# Fitting a helical minibinder to a Streptomyces kinase

The site on this Streptomyces serine/threonine-protein kinase posed a problem of mixed chemistry. Its helices carried leucines and valines beside polar and charged residues, and its loops offered backbone groups capable of hydrogen bonding. Covering nonpolar surface is generally favorable, but taking water away from a polar group is costly unless a new partner replaces it.

Target sequence: MDELGPDDAREIAGYRLRARLGEGGMGVVYLSHTRGGQPVALKVVRREYAQDQEFRRRFTQEVDAARRVHGAYTAPVLDSFTDGPEPWLAVSYVPGPSLSSAVTRHGALPVPTVLQLLGGIAEALQTIHAAGVIHRDLKPSNVLLASDGPRVIDFGIARA

Starting binder, 73 residues: SEESEKALELLFRIVDLAASAVDFDDNLDEDSEEELEEAIEELKKLGISAKNIESVLKDKFGDPVLEVIRRMN

Predicted complex (target, then binder):
Amino acid sequence: MDELGPDDAREIAGYRLRARLGEGGMGVVYLSHTRGGQPVALKVVRREYAQDQEFRRRFTQEVDAARRVHGAYTAPVLDSFTDGPEPWLAVSYVPGPSLSSAVTRHGALPVPTVLQLLGGIAEALQTIHAAGVIHRDLKPSNVLLASDGPRVIDFGIARA
Amino acid sequence: SEESEKALELLFRIVDLAASAVDFDDNLDEDSEEELEEAIEELKKLGISAKNIESVLKDKFGDPVLEVIRRMN
């Protein structure tokens, strides 16, 4: 989690941006909150890519996929806007490291812990698949470790 | 560690194959079955038994996937 830079907006669609959670080729993920104080991860397509029809199409696919998925081991969609000059998607923020980060920082996980996580991940994938979504690149960096179990994220974008 | 990340990737591959097969008339194609068997064999080398995998996936996926896992016990 990093501070906002000078080129980051301070607010998007009423969401005050608090920090950067990450970035990729198509956009930036920010920490924000709903009006009620619920933390959100706000994924925003960068202005330079918002005019690229291929990137917009892929982002719209991610939004469509995320809206179809409803399950305990995924991050629920709270809000979205795909038709504007800066498309965005707000999902519930999952506090916790990725599984990849946890393994890198803390070393091997005990086998019983890995198997327990797998159970939650399997349930998430069943939910994603039942919604007609194929998660093309499931990997430890796409699994967040919440206090109550795993959360599978980024299931609508195959590869940027 | 590298061994932990390799085990996780293999387990993710198994779950992905199992989830894909659930959308069918209880069939698992030969290529998917072979991939599943290969992943389970690699996990055995890393200390994760087919029985452990079965216990996690029991009642979550269709019988064709569970039959492959069970015969690898």
């Amino acid at each position: 989690m990093d501070e906002l830079g000078p080129d980051d907006a301070r607010e998007i669609a009423g969401y005050r941006l608090r920090a950067r959670l990450g970035e990729g080729g198509m956009g930036v993920v920010y920490l924000s909150h709903t009006r009620g104080g619920q933390p959100v991860a706000l994924k925003v397509v960068r202005r330079e890519y918002a005019q690229d029809q291929e990137f917009r199409r892929r982002f719209t696919q991610e939004v469509d996929a995320a809206r179809r998925v409803h399950g305990a081991y995924t991050a629920p969609v709270l809000d979205s806007f795909t038709d504007g000059p800066e498309p965005w998607l707000a999902v519930s923020y999952v506090p916790g490291p990725s599984l990849s980060s946890a393994v890198t920082r803390h070393g091997a996980l005990p086998v019983p812990t890995v198997l327990q996580l797998l159970g939650g991940i399997a349930e998430a994938l069943q939910t994603i698949h039942a919604a007609g979504v194929i998660h093309r690149d499931l990997k430890p960096s796409n699994v967040l470790l919440a206090s109550d179990g795993p959360r599978v994220i980024d299931f609508g974008i195959a590869r940027a | 560690s590298e061994e932990s990340e390799k085990a996780l990737e293999l387990l993710f591959r198994i779950v992905d194959l199992a989830a894909s097969a659930v959308d069918f008339d209880d069939n698992l194609d030969e290529d998917s079955e072979e991939e599943l068997e290969e992943a389970i064999e690699e996990l055995k080398k890393l200390g994760i038994s087919a029985k452990n995998i079965e216990s996690v996936l029991k009642d979550k996926f269709g019988d064709p996937v569970l039959e492959v896992i069970r015969r690898m016990n």

All structures and effects on binding here were computed, so they are presumably reasonable guesses rather than measurements. Each trial was compared with the baseline, the best design up to that point. In what follows, residues numbered 99 and above belong to the target, and all others to the binder.

## Along the binder's first helix

In trial 1, with E5->L, the binder was expected to bind more tightly. Glutamate had only grazed target S100 and V103, whereas leucine settled against both, and binder K60 gained contact with Q126. A nonpolar side chain probably suited the neighborhood of V103 better than a carboxylate did. This design became the baseline.

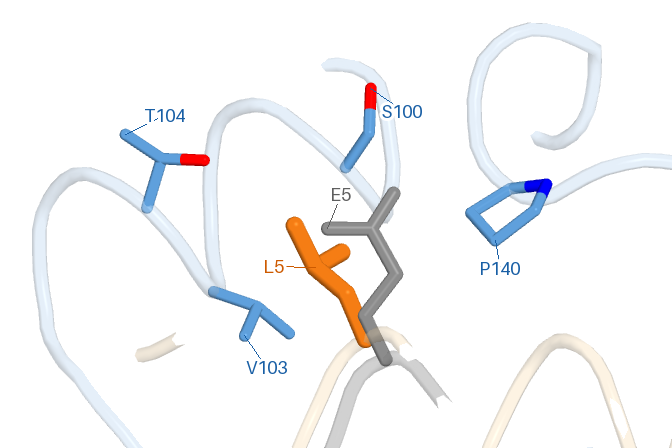
E5->L near target S100, V103 and P140, with the old side chain gray, the new one orange and target residues blue. Throughout, dashed lines are the polar contacts of just the one model drawn; the text goes by what most predictions agree on, which may be fewer bonds.

In trial 2, L5->Q + A19->H weakened predicted binding. Glutamine kept target V103 but lost S100, while histidine met H129 just as alanine had. Binder S1 also lost a backbone hydrogen bond to V103, and E9 and F61 each lost a contact. Restoring polarity at position 5 may have contributed, and the pair was dropped.

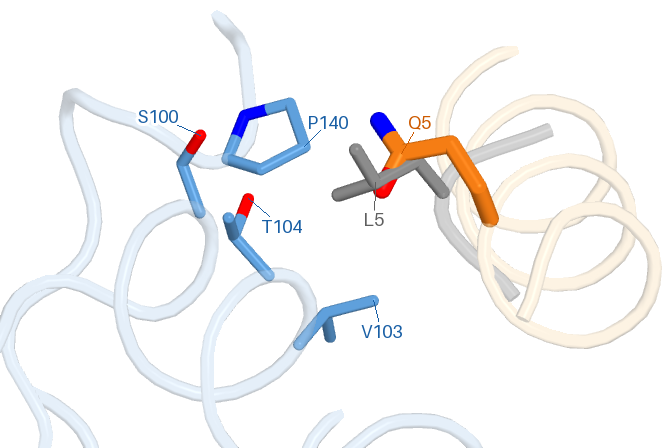
L5->Q beside target S100, V103 and P140.

Introduced into the baseline in trial 3, F12->H produced a large predicted loss in binding. Phenylalanine had lain among target L118, I121, L138, K139, P140 and V143, a mostly hydrophobic pocket. With histidine, the binder could not be placed reliably. The likely reason was that imidazole nitrogens need hydrogen-bond partners, which aliphatic side chains cannot supply.

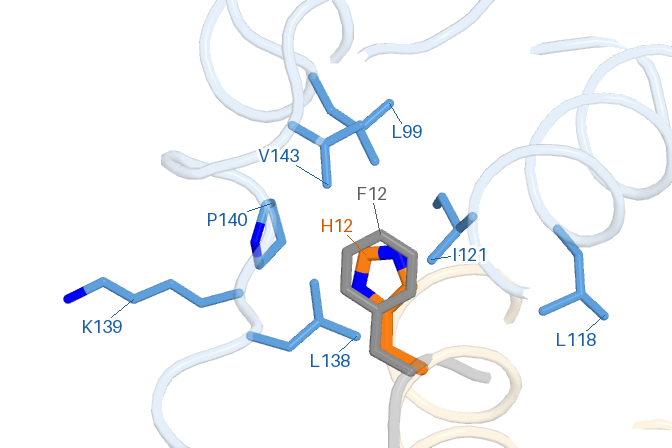
F12->H among target L118, I121, L138, P140 and V143.

With F12->I + D16->Q in trial 4, tighter binding was expected. Isoleucine gave up target L118 and V143 but held the rest of the pocket. One helical turn along, aspartate had scarcely reached H135, while the longer, neutral glutamine hydrogen-bonded to its backbone and leaned on L138. Binder L8 and A19 gained nonpolar contacts, though L5 lost V103. Both mutations entered the baseline, their separate contributions unknown.

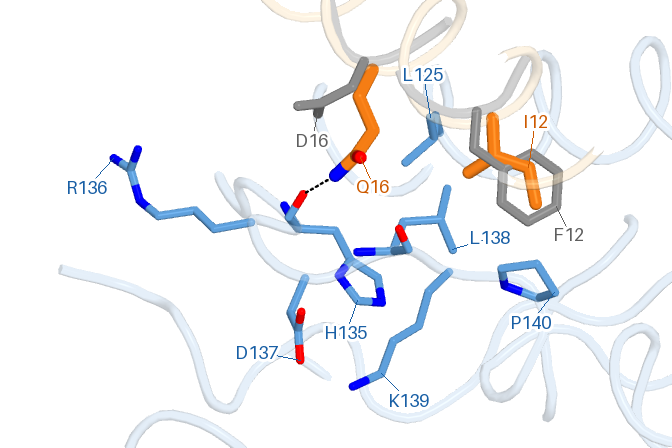
F12->I + D16->Q with target L125 and the loop from H135 to P140.

In trial 5, L5->E + Q16->K greatly weakened modelled binding. Glutamate lost leucine's close contacts with target S100 and P140, and lysine stayed against L138 without the hydrogen bond to H135. Reversing the mutation of trial 1 plausibly cost something, and a charge beside L138 may have added to it.

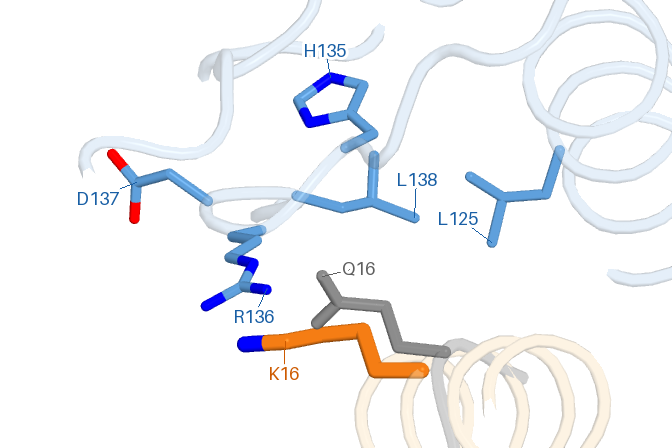
Q16->K near target H135, R136, D137 and L138.

Trial 6 introduced L8->K + V56->A and produced a large computed loss in binding. Binder L8 had touched target L99, V103 and V114, while V56, on the third helix, had covered L115 and L118. No dependable arrangement of the complex emerged. Placing a charge in one hydrophobic patch and withdrawing bulk from another could each have been damaging.

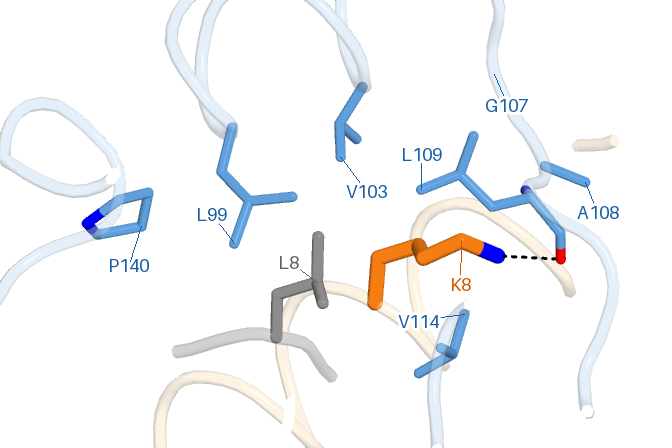
L8->K among target L99, V103, L109 and V114.

With L5->I + Q16->L in trial 7, the binder was expected to bind less tightly. Isoleucine touched target V103 in place of S100 and P140. Leucine at 16 reached L125 as well as L138, but its side chain could not hydrogen-bond to H135. The added nonpolar contact apparently did not repay what was lost.

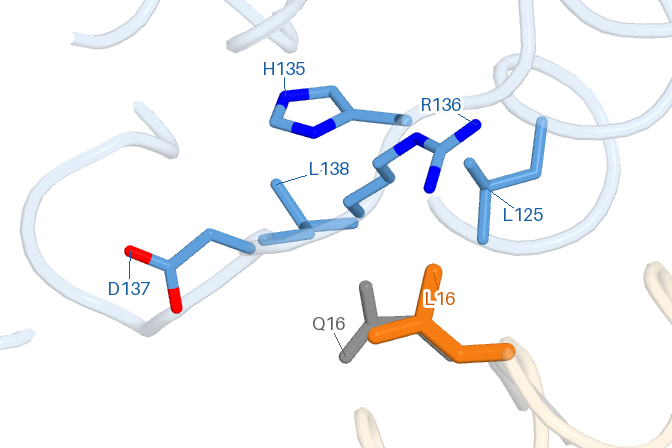
Q16->L beside target L125, H135 and L138.

## Around target H129 and the neighboring loop

In trial 8, S1->T + A19->F weakened predicted binding. Threonine rested on target G107, which serine had only brushed. Phenylalanine extended alanine's contact with L125 to Q126 and H129, while binder F61 lost Q126 and L8 lost V103. The ring may have gained its contacts at the expense of others, although its effect was not isolated.

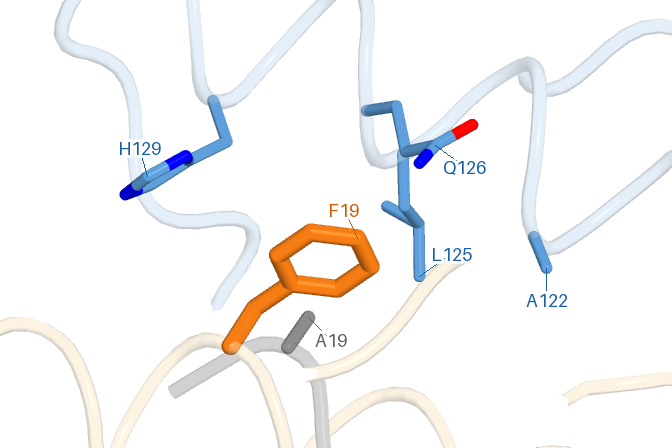
A19->F against target A122, L125, Q126 and H129.

Introduced in trial 9, A19->S + S20->Y produced essentially no net change in predicted binding. Serine at 19 kept target L125, and position 20 traded a faint touch on H129 for tyrosine's contact with I134. Binder F24 gained H129, but V15, Q16 and N52 each lost a contact. Gains and losses perhaps cancelled, and the baseline stood.

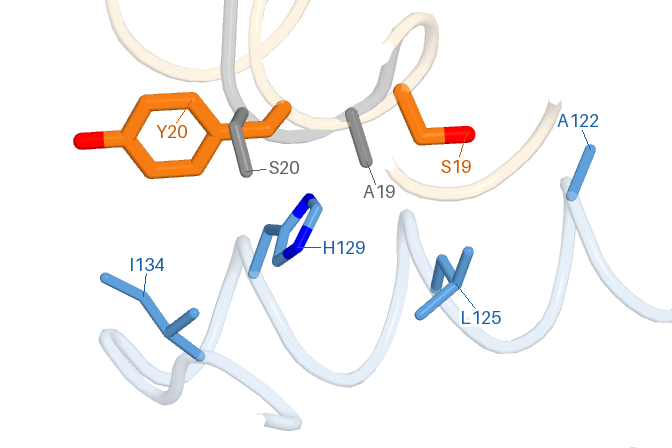
A19->S + S20->Y near target L125, H129 and I134.

With L5->M + E9->D + I12->F in trial 10, looser binding was expected. Methionine exchanged target S100 for V103, and the shorter aspartate nearly lost glutamate's contact with P140. Phenylalanine reached L99, L118 and V143 in addition to isoleucine's partners. Touching more of the pocket therefore did not guarantee a better design, though any of the three mutations could have been responsible.

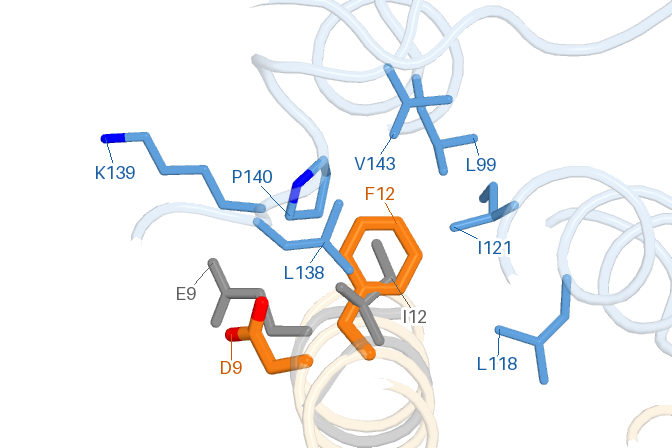
I12->F + E9->D with target L99, I121, L138, P140 and V143.

In trial 11, I12->R + F61->Y sharply weakened computed binding. Isoleucine had sat against target I121 and L138 to P140, and F61, in a binder loop, against A122 and Q126. The new complex was too uncertain for its contacts to be read. A charged arginine in the hydrophobic pocket was the likelier culprit, given the result with histidine there.

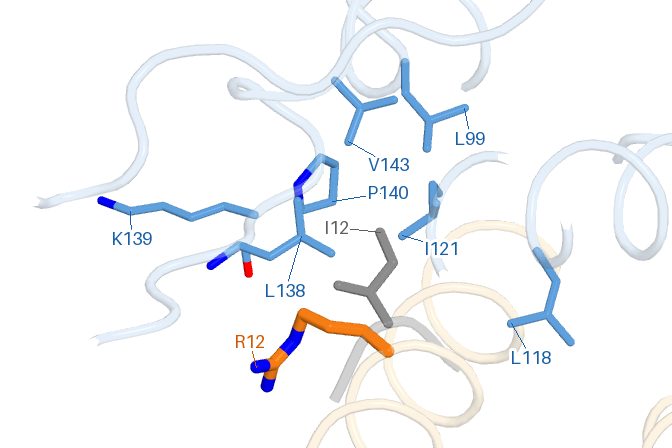
I12->R among target I121, L138, K139 and P140.

## The two ends of the first helix

Trial 12 brought in S4->V + Q16->Y and produced a predicted loss in binding. Valine added target V103 to serine's contact with A108. Tyrosine only skimmed L125, I134 and H135, giving up both glutamine's hydrogen bond and its contact with L138. The rigid ring seemingly could not reproduce the amide's fit against that loop.

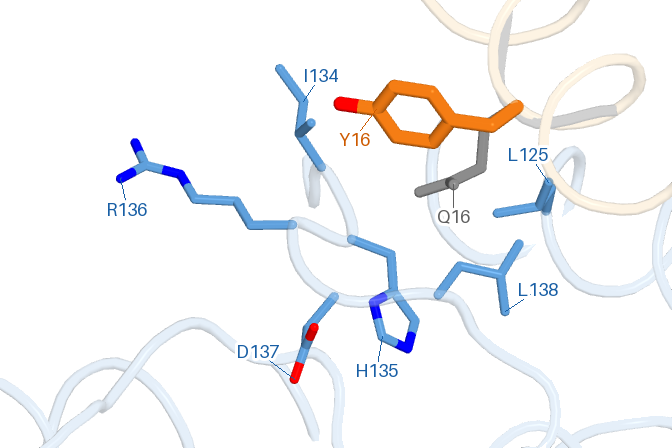
Q16->Y near target L125, I134, H135 and L138.

With S4->E + Q16->D + S20->A in trial 13, the binder was expected to hold less tightly. Glutamate added a hydrogen bond to the backbone of target A108, and alanine, like serine, hardly met H129. Aspartate touched L138 but lost the bond to H135, perhaps because it is shorter than glutamine and has no side-chain hydrogen to donate.

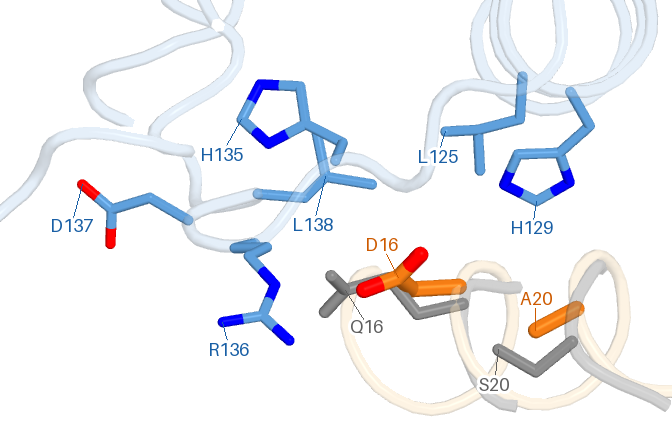
Q16->D + S20->A with target H129, H135 and L138.

In trial 14, S4->V + A19->Y greatly weakened predicted binding. Valine again added target V103. Tyrosine spread from L125 to Q126 and H129 and even hydrogen-bonded to the L125 backbone, but binder D23 lost its contact and hydrogen bond with H129. As with phenylalanine, a large ring at 19 may have crowded its neighbors.

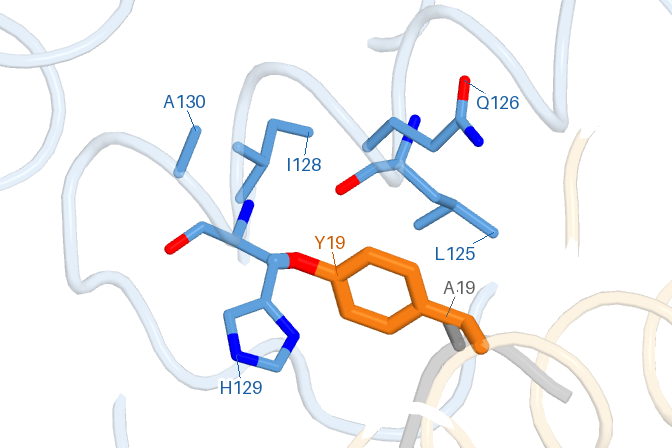
A19->Y against target L125, Q126 and H129.

Introduced in trial 15, S4->T + M72->N produced no appreciable change in modelled binding. Threonine kept target A108 and added V103 and L109, while position 72, on the fourth helix, had no lasting contact with the target in either form. Binder S1 gained A108, but L8, A19 and D23 each lost a contact. Neither mutation was kept from this trial.

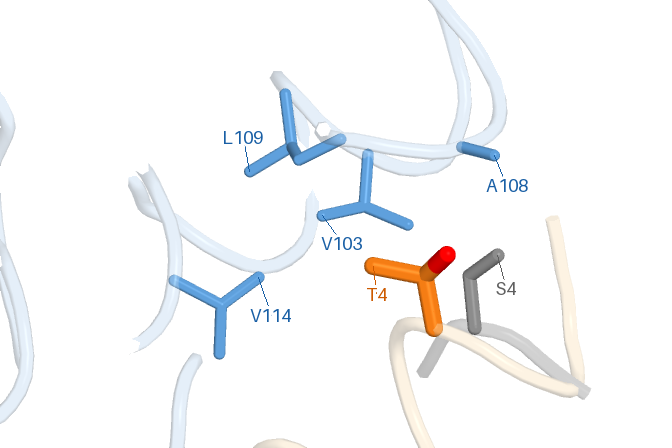
S4->T beside target V103, A108, L109 and V114.

With S4->T + N52->Q in trial 16, the binder was expected to bind more tightly. Threonine again reached target V103, A108 and L109, this time also hydrogen-bonding to the L109 backbone. On the third helix, glutamine lay against L115 as asparagine had. The new bond may have helped, but after trial 15 threonine alone could not take the credit. The pair joined the baseline.

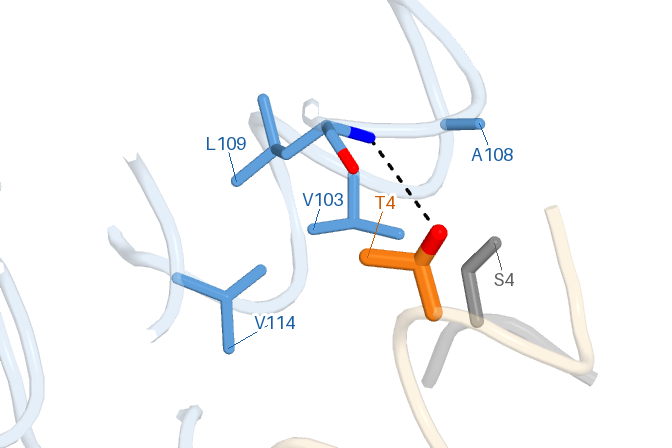
S4->T with target V103, A108, L109 and V114.

## Across the target helix from L118 to H129

In trial 17, D23->E + L57->E severely weakened predicted binding. Binder D23 had hydrogen-bonded to target H129, and L57, on the third helix, had made only glancing contact with A122. The mutant had no trustworthy placement, and those old contacts hardly explained so large a loss. A charge at 57 might have disturbed the binder's own hydrophobic core.

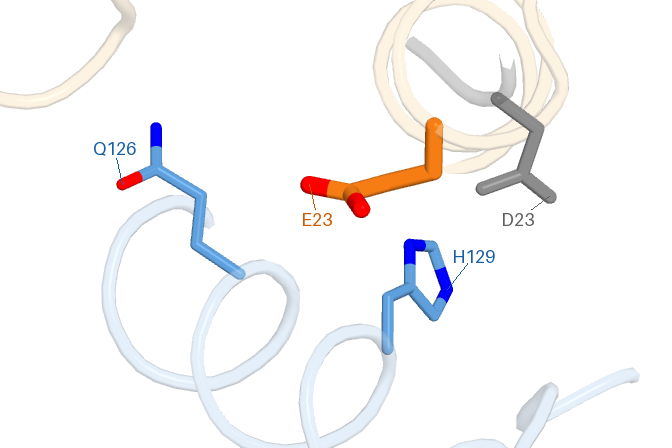
D23->E near target Q126 and H129.

Introduced in trial 18, V15->A + A19->V + I40->L produced a predicted gain in binding. Alanine at 15 kept target A122 but released L118 and L125. Valine at 19 engaged L125, Q126 and H129, where alanine had by then made little contact. Position 40, on the second helix, still had no steady partner on the target, while L57 gained L118 and K60 lost some contact with Q126. Shifting bulk one turn along the first helix may have improved the fit. All three mutations were carried forward.

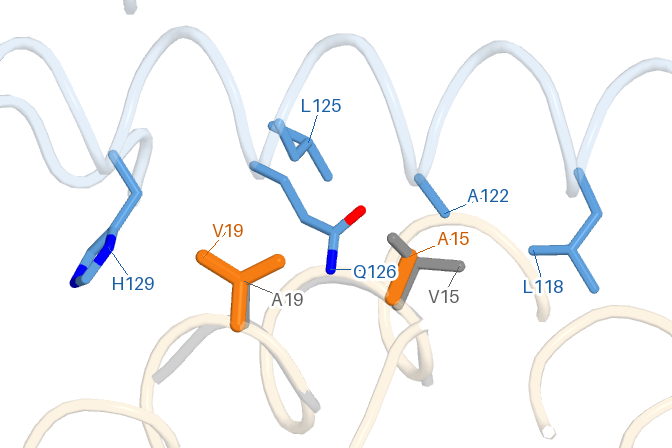
V15->A + A19->V along target L118, A122, L125, Q126 and H129.

With I12->R + D23->N in trial 19, far weaker binding was expected. Isoleucine had nestled among target I121, L138 and P140, and aspartate had hydrogen-bonded to H129. As in trial 11, no convincing complex was obtained. Arginine at 12 was common to both, again suggesting that the pocket tolerated charge poorly.

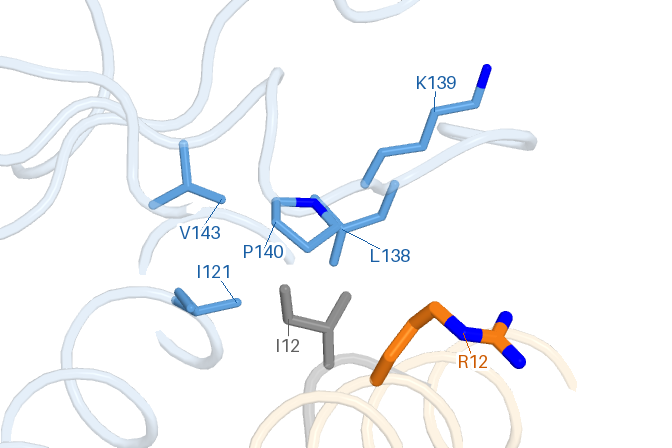
I12->R beside target I121, L138, P140 and V143.

## The interface as a whole

The best design came from trial 18 and carried S4->T + E5->L + F12->I + V15->A + D16->Q + A19->V + I40->L + N52->Q. It was predicted to bind far better than the starting design, with a confidently modelled interface.

Final binder: SEETLKALELLIRIAQLAVSAVDFDDNLDEDSEEELEEALEELKKLGISAKQIESVLKDKFGDPVLEVIRRMN

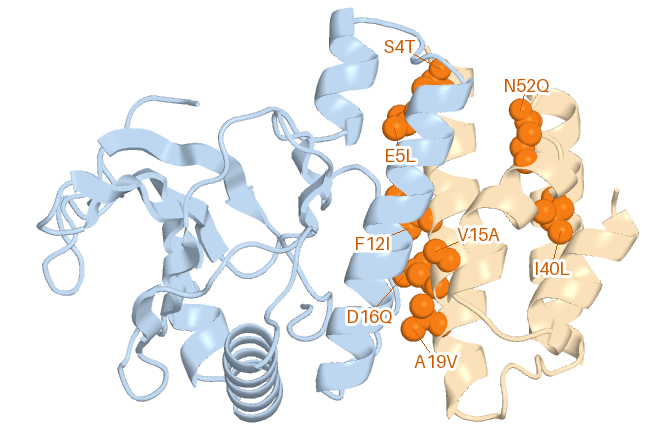
The final complex, with the target pale blue, the binder pale orange and side chains that differ from the start as orange spheres.

The predictions favored a nonpolar stripe along the binder's first helix: L5 against target S100 and P140, L8 against L99 and V114, L11 against L118, and I12 among I121, L138 and P140. Farther along, they favored a small alanine at 15 paired with a compact valine at 19. Binder I48, Q52, V56, L57 and F61 formed a second, mostly nonpolar strip running from target V111 to Q126.

The favored polar residues had specific partners. Binder T4 hydrogen-bonded to the backbone of target L109, Q16 to the backbone of H135, and D23 to H129, while K60, which was never varied, formed a salt bridge with E123.

The predictions argued against polar or charged side chains at 5 and 12, the only positions mutated on their own. Less directly, they argued against charge at 8 or 57, aromatic rings at 19, and replacements for Q16 that lost its hydrogen bond. Overall, they favored moderately sized aliphatic side chains over the target's hydrophobic surface, with polar groups placed where they could reach a partner.